Target, Immunity protein 26 from Flavobacteriaceae: MEIGDIIEIEEKGKKAYLQYVKEAKNETLLEKMRVFYEIYDNRPHDVKSVIKDDFFFLDFPYRYGIKEKGVNLVGNIPLPDNFQLPKQFRTENVFGSGWRIVNDGGGSKVVEELNDEQKKLSPYGMWNIPEIFENLKNGWRLENWI

Starting minibinder: MKRRKKKVAVFLRAKRKGKTITITITIVDEDGEIITIDLEFPSDASKEEKKKEVMKVIQEVLKENNYVPLKFQYFA

A model of the two together, with the target as the first chain:
């Protein structure tokens, strides 16, 4: 497993692509991926073509999941030189209204409404493969998650 | 019964759909094992009722598997 690994996930004949961007740390025990929005019927001839400007970050069990059917290592493409990892993430408040803003390294706060910068924050936590496909099929995007 | 405790990360996620809210509990251990549990509630269930049931399920899983949470941000 190397930073930049391109991972193909598959469910019911559809394919989506993730890239490994951060090794697991003690705060989540999960690898961090960037997730590309496009769903494919077939693996592209050039794997580099799956990398798009639009993406979001997500925890994903790459170490564990690579042993499963429907998870394939299909390439490795270096991250851009100025690639920055997020320091914050967001999730819907589980027990009430509003949003929880989660800091990398620990701590969080609840806000009732997102400001413009907080709307750019990626989800905190893991989605399983069916969840990834359901959200992508339904047109979920970071900018419409409000 | 002495078993070696394993560190885990615990994640919560809520998804609202109509008159139902689903709270997903995800527990990841240091060996890469993952437990996922969905709990459904009426959307009019109180915060305290949901938190109590979610906490109960988490504690049962932690005890059953001898898990120690690394970080748990949703229960303050």
């Amino acid at each position: 497993m190397e930073i930049g690994d391109i991972i193909e996930i598959e469910e019911k004949g559809k394919k989506a692509y993730l890239q490994y961007v951060k090794e697991a740390k003690n705060e989540t025990l999960l690898e961090k991926m960037r997730v590309f929005y496009e769903i494919y019927d077939n693996r592209p001839h050039d794997v580099k073509s799956v990398i798009k400007d639009d993406f979001f970050f997500l925890d994903f069990p790459y170490r564990y999941g690579i042993k499963e059917k429907g998870v394939n290592l299909v390439g490795n493409i270096p991250l851009p030189d100025n690639f920055q990892l997020p320091k914050q993430f967001r999730t819907e408040n589980v027990f009430g209204s509003g949003w929880r803003i989660v800091n990398d390294g620990g701590g969080s706060k609840v806000v009732e409404e997102l400001n413009d910068e907080q709307k750019k924050l990626s989800p905190y936590g893991m989605w399983n493969i069916p969840e990834i496909f359901e959200n992508l099929k339904n047109g979920w995007r970071l900018e419409n998650w409000i | 019964m002495k078993r070696r405790k394993k560190k885990v990360a615990v994640f919560l996620r809520a998804k609202r759909k109509g008159k139902t809210i689903t709270i997903t509990i995800t527990i990841v251990d240091e060996d890469g094992e993952i437990i996922t549990i969905d709990l459904e509630f009426p959307s009019d269930a109180s915060k305290e009722e949901k938190k109590k049931e979610v906490m109960k399920v988490i504690q049962e899983v932690l005890k059953e598997n001898n898990y120690v949470p690394l970080k748990f941000q949703y229960f303050a």

All structures and outcomes here are computed, not measured, and may not reflect real binding.

## Trial 1: Y74->V

Evaluating Y74->V suggests essentially unchanged binding to the target. The loop tyrosine packs against target T91, R100 and Y124; valine keeps Y124 and picks up V102, while binder F75 loses target F95. The ring appears dispensable here, and the starting design remains the current lead.

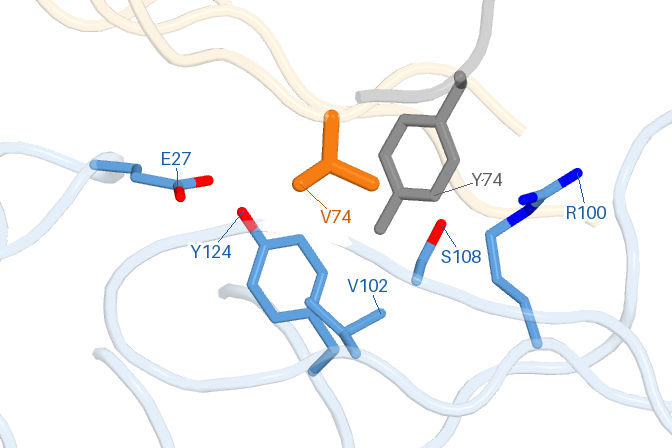
Y74->V near target R100, V102 and Y124, with the old side chain gray (overlaid on the new pose), the new one orange and target residues blue. Here and below, any dashes link polar atoms that lie close in one sampled model; only those that persist from model to model count as bonds in the text.

## Trial 2: A14->V

The predicted verdict on A14->V is stabilizing for binding. In the first strand, alanine touches only target V94, whereas valine also reaches E92, plausibly filling spare room. Binder F72 and Q73 also gain contacts with target E27, and binder F75 trades target F95 for R100. This becomes the current lead.

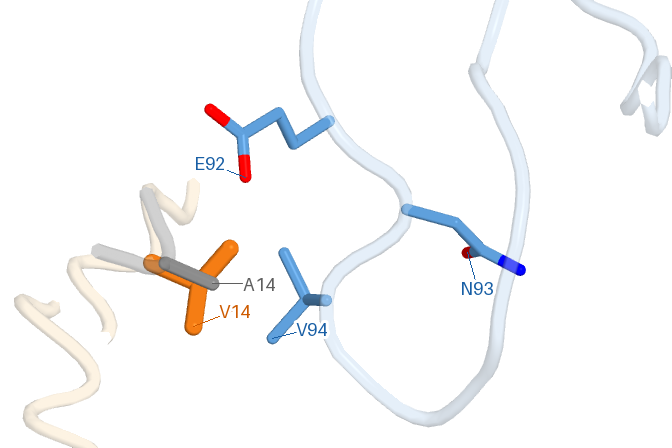
A14->V with target E92, N93 and V94.

## Trial 3: F11->L

In the complex, F11->L is predicted to be roughly affinity-neutral. Leucine keeps target L30 and Y124 but gives up T28 and G125. New contacts, including binder A9 with target L30, may compensate. The current lead keeps F11.

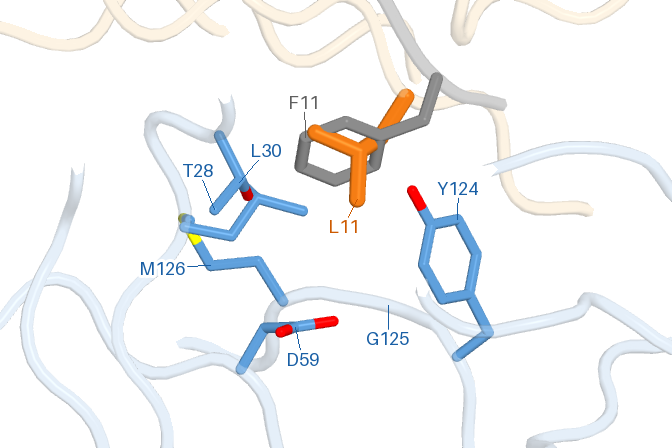
F11->L with target T28, L30, Y124 and G125.

## Trial 4: K51->V

Modelling K51->V suggests much poorer binding. Both residues pack from the helix against target F95, but binder contacts with target E27 and L29 disappear. Lysine's long, flexible chain may suit this spot better than a short, branched one that favors helices less. K51 stays.

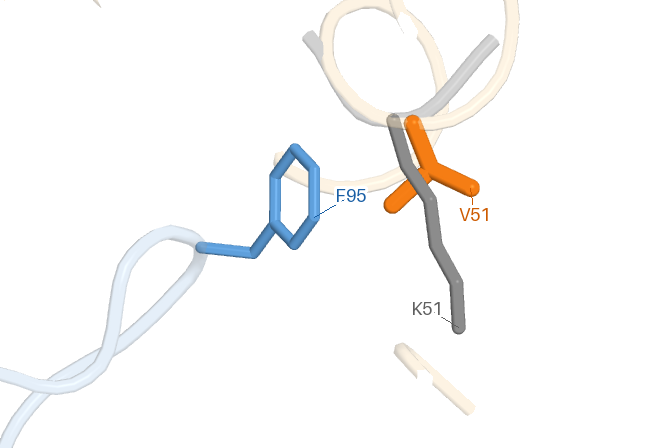
K51->V beside target F95.

## Trial 5: K51->F

For K51->F, the computed verdict is strongly destabilizing for binding. Phenylalanine also touches target F95, yet binder F72 and Q73 lose target E27, and binder F75 loses target R100. With small and large hydrophobic replacements both faring badly, lysine's flexibility or charge probably matters, though the contacts do not show how.

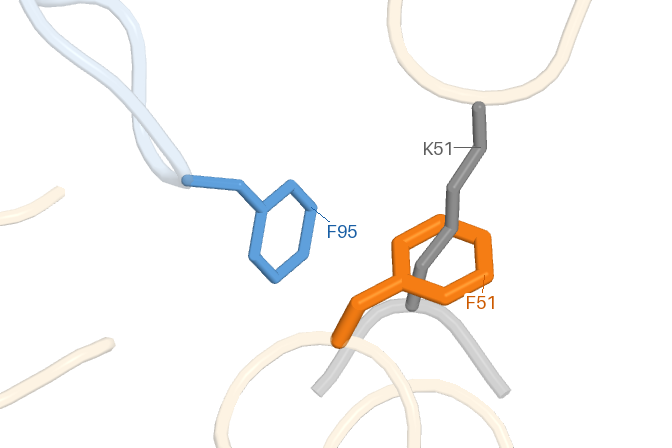
K51->F beside target F95.

## Trial 6: V54->F

The V54->F variant is expected to reduce affinity. This helix position still packs on target F95, but binder R16 loses its hydrogen bond to the target N93 backbone, and the target E27 contacts of binder F72 and Q73 go too. The larger ring may displace its neighbors, so V54 stays.

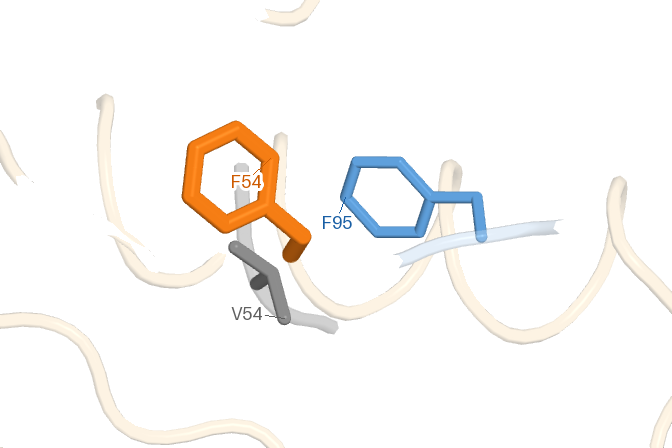
V54->F beside target F95.

## Trial 7: Q73->D

Evaluating Q73->D suggests better binding. Glutamine hydrogen-bonds to target Y124 and the E27 backbone. Aspartate instead bonds to the target's G107 and S108 backbone and the S108 side chain, while the backbones of binder residues 73 and 74 bond to target R100. Binder F75 returns to target F95.

A short carboxylate accepts hydrogen bonds well and may anchor the loop in this new position. The substitution joins V14 in the current lead.

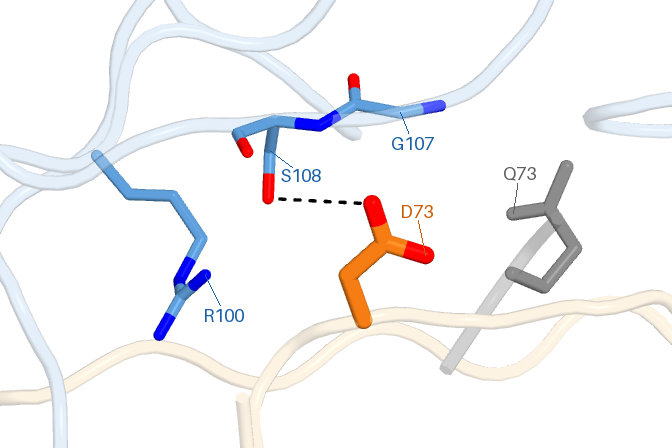
Q73->D with target R100, G107 and S108, the old binder overlaid on the new pose.

## Trial 8: Y74->D

The predicted verdict on Y74->D is destabilizing for binding. Aspartate keeps the backbone bond to target R100 but loses tyrosine's packing on target Y124, and binder D73 loses its bonds to target R100 and the S108 backbone. Since valine was tolerated earlier, the trouble may be lost hydrophobic character or a second negative charge beside D73. Y74 stays.

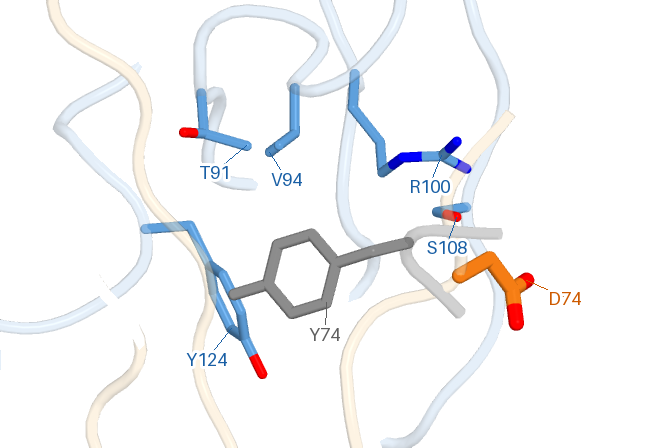
Y74->D with target R100, S108 and Y124.

## Trial 9: V14->Y

In the complex, V14->Y is predicted to reduce affinity sharply. Tyrosine touches target E92 as well as V94, but binder R16 loses its salt bridge to E92 and its bond to the N93 backbone. Binder R13 also releases the target M126 backbone. The site seems roomy enough for valine but not for this large ring, and V14 stays.

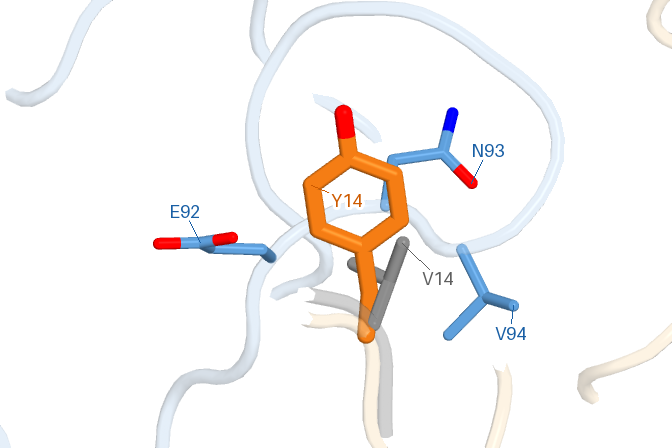
V14->Y with target E92, N93 and V94.

## Trial 10: A76->N

Modelling A76->N suggests better binding. Both versions of the binder's last residue hydrogen-bond through their backbone to target R100. A polar side chain may suit this chain end, but the unchanged contacts do not explain the gain. N76 is carried into the current lead.

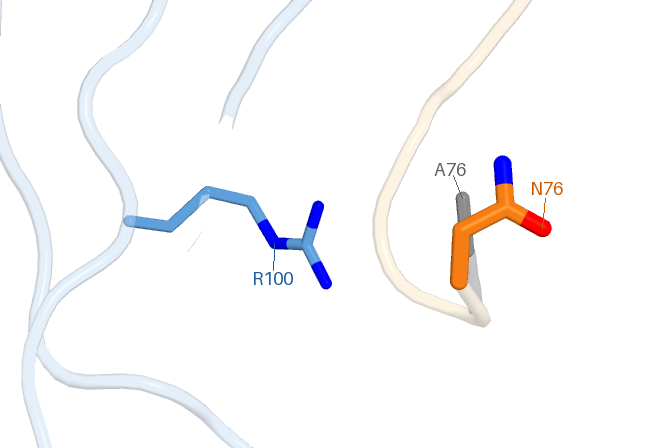
A76->N beside target R100.

## Trial 11: L12->H

For L12->H, the computed verdict is strongly destabilizing for binding. Leucine packs on target V94 and F95, while histidine keeps only V94. Binder R16 and D73 also lose bonds to target N93 and R100, respectively. A polar ring probably suits this hydrophobic patch poorly, even with a new salt bridge from binder E33 to target K67. L12 stays.

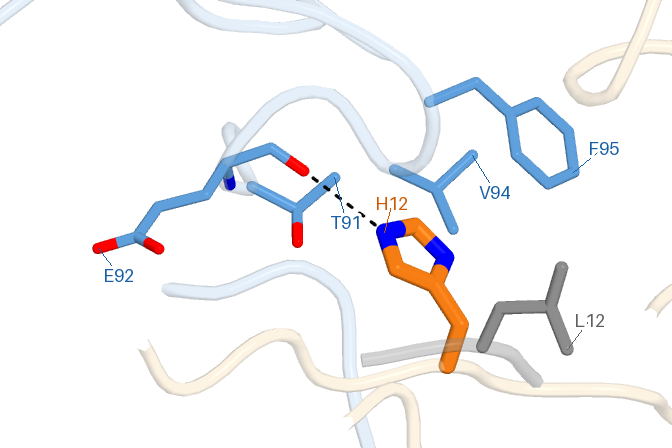
L12->H with target V94 and F95.

## Trial 12: V28->L

The V28->L variant is expected to lower affinity. From the second strand, leucine adds target L29 to valine's contact with L30. However, binder A9 loses target T28 and L29, and binder F11 loses T28. The longer side chain seems to gain its contact at the first strand's expense, so V28 stays.

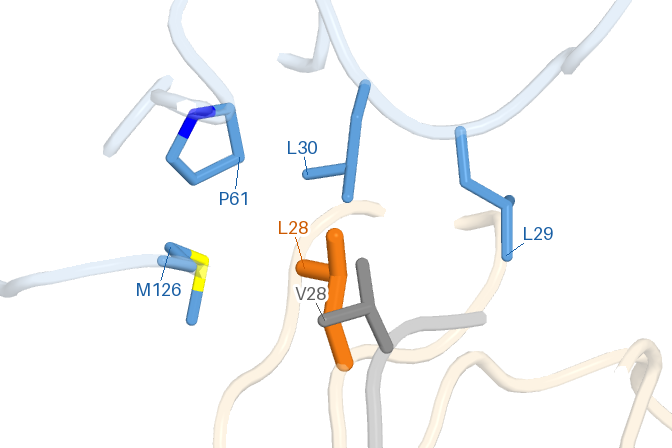
V28->L with target L29 and L30.

## Trial 13: Y74->D

Evaluating Y74->D again, now with N76 present, suggests much poorer binding. Tyrosine's backbone bond to target R100 goes, and aspartate makes no stable contact. Binder D73 and N76 lose their backbone bonds to R100 too. This again suggests that an acid at position 74 unsettles the whole tail, and Y74 stays.

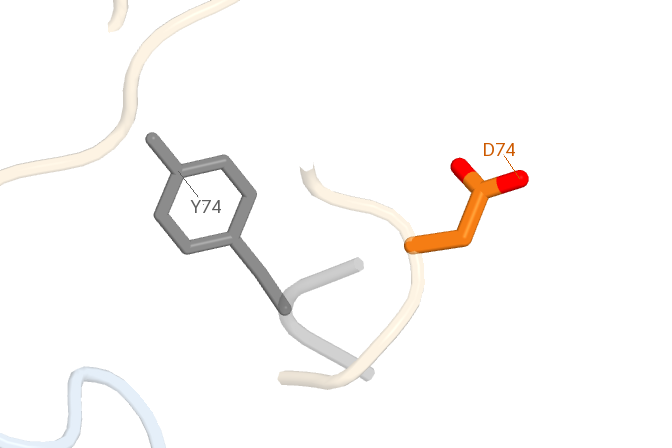
Y74->D with the old binder overlaid on the new pose and no target residue close enough to draw.

## Trial 14: F75->Y

The predicted verdict on F75->Y is strongly destabilizing for binding. Phenylalanine packs against target F95, whereas tyrosine only grazes F95 and R100. Binder D73 also loses its bonds to target R100 and S108. The added hydroxyl may keep the ring from seating, and the current lead keeps F75.

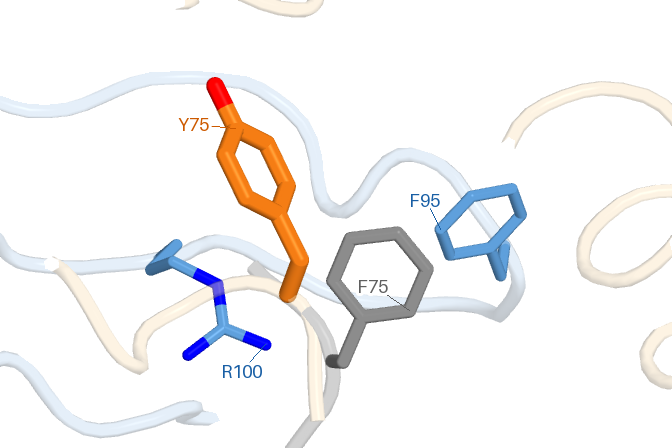
F75->Y with target F95 and R100.

## Trial 15: G32->A

In the complex, G32->A is predicted to leave affinity about the same. Glycine in the third strand brushes target Y64, and alanine adds only glancing contact with P61 and R63. A salt bridge appears between binder K15 and target E134 without evident benefit. The methyl group seems merely tolerated and is not carried forward.

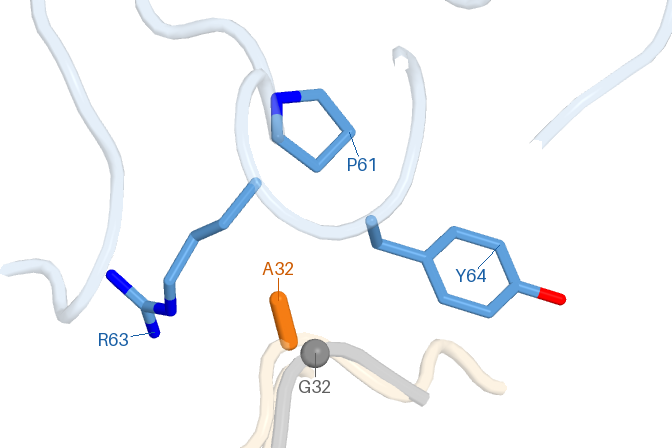
G32->A with target P61, R63 and Y64.

## Trial 16: F75->I

Modelling F75->I suggests much poorer binding. Isoleucine hardly reaches target F95, and binder D73 trades its bond to the target S108 side chain for contacts with G107. Together with the tyrosine result, this implies that the site prefers a flat, fully nonpolar ring. F75 stays.

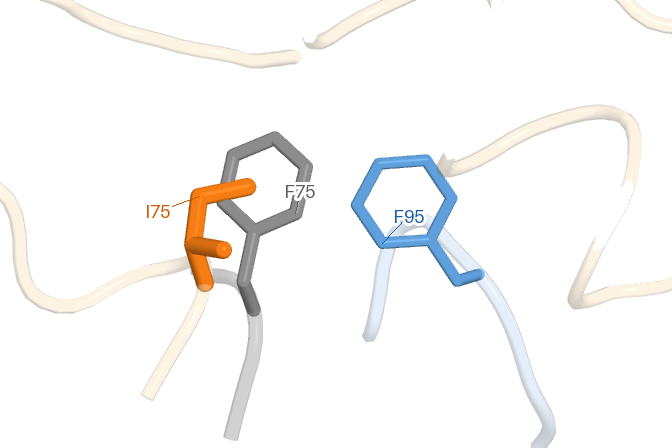
F75->I beside target F95.

## Trial 17: E30->D

For E30->D, the computed verdict is roughly neutral for binding. The loop glutamate bonds through its backbone to target R63 and Y64; aspartate keeps the Y64 bond and packs on target L29. Side-chain length may matter little where the backbone does the bonding. The current lead keeps E30.

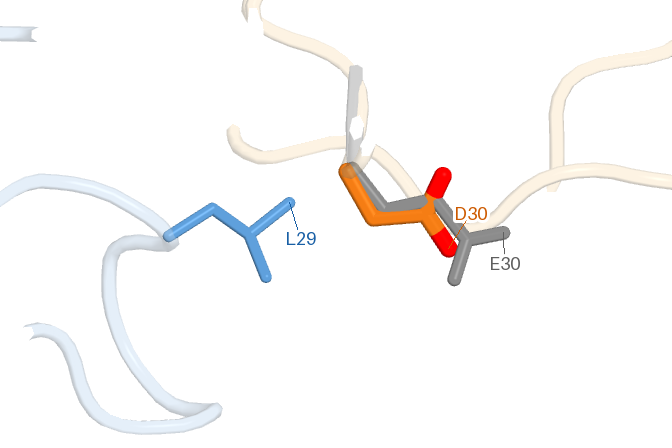
E30->D beside target L29.

## Final design

The best design combines A14->V, Q73->D and A76->N. It is predicted to bind far better than the starting design, and its modelled interface is confident.

Final sequence: MKRRKKKVAVFLRVKRKGKTITITITIVDEDGEIITIDLEFPSDASKEEKKKEVMKVIQEVLKENNYVPLKFDYFN

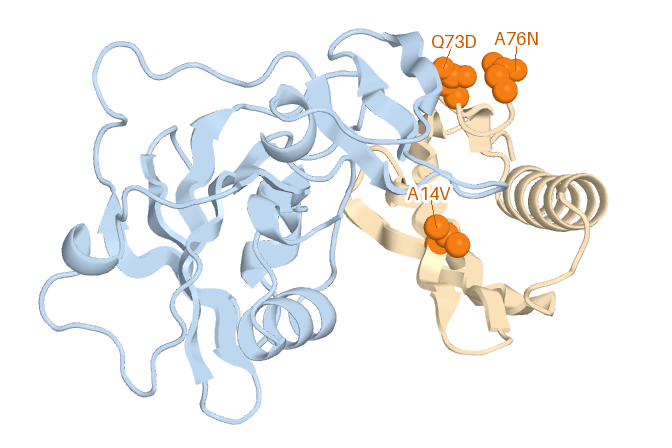
The final complex, with the target pale blue, the binder pale orange and side chains that differ from the start as orange spheres.

## What this target wants

The predictions favor a closely fitted hydrophobic surface around target V94 and F95, where binder L12, V14, I23, K47, K50, K51, V54 and F75 gather. They prefer leucine at 12, valine at 14 and 54, lysine at 51 and phenylalanine at 75. At a second patch, target T28 to L30, they favor valine at binder position 28 and accept phenylalanine or leucine at 11.

Around these patches, the modelled binder pairs R13 and R16 with target E131 and E92. Its tail does best with aspartate at 73 bonding to target S108, an uncharged residue at 74, asparagine at 76, and backbone bonds to target R100.

The predictions disfavor large rings at binder positions 14 and 54, leucine at 28, histidine at 12, hydrophobic replacements at 51, aspartate at 74, and tyrosine or isoleucine at 75. An added contact is a poor bargain when it costs neighboring residues their own.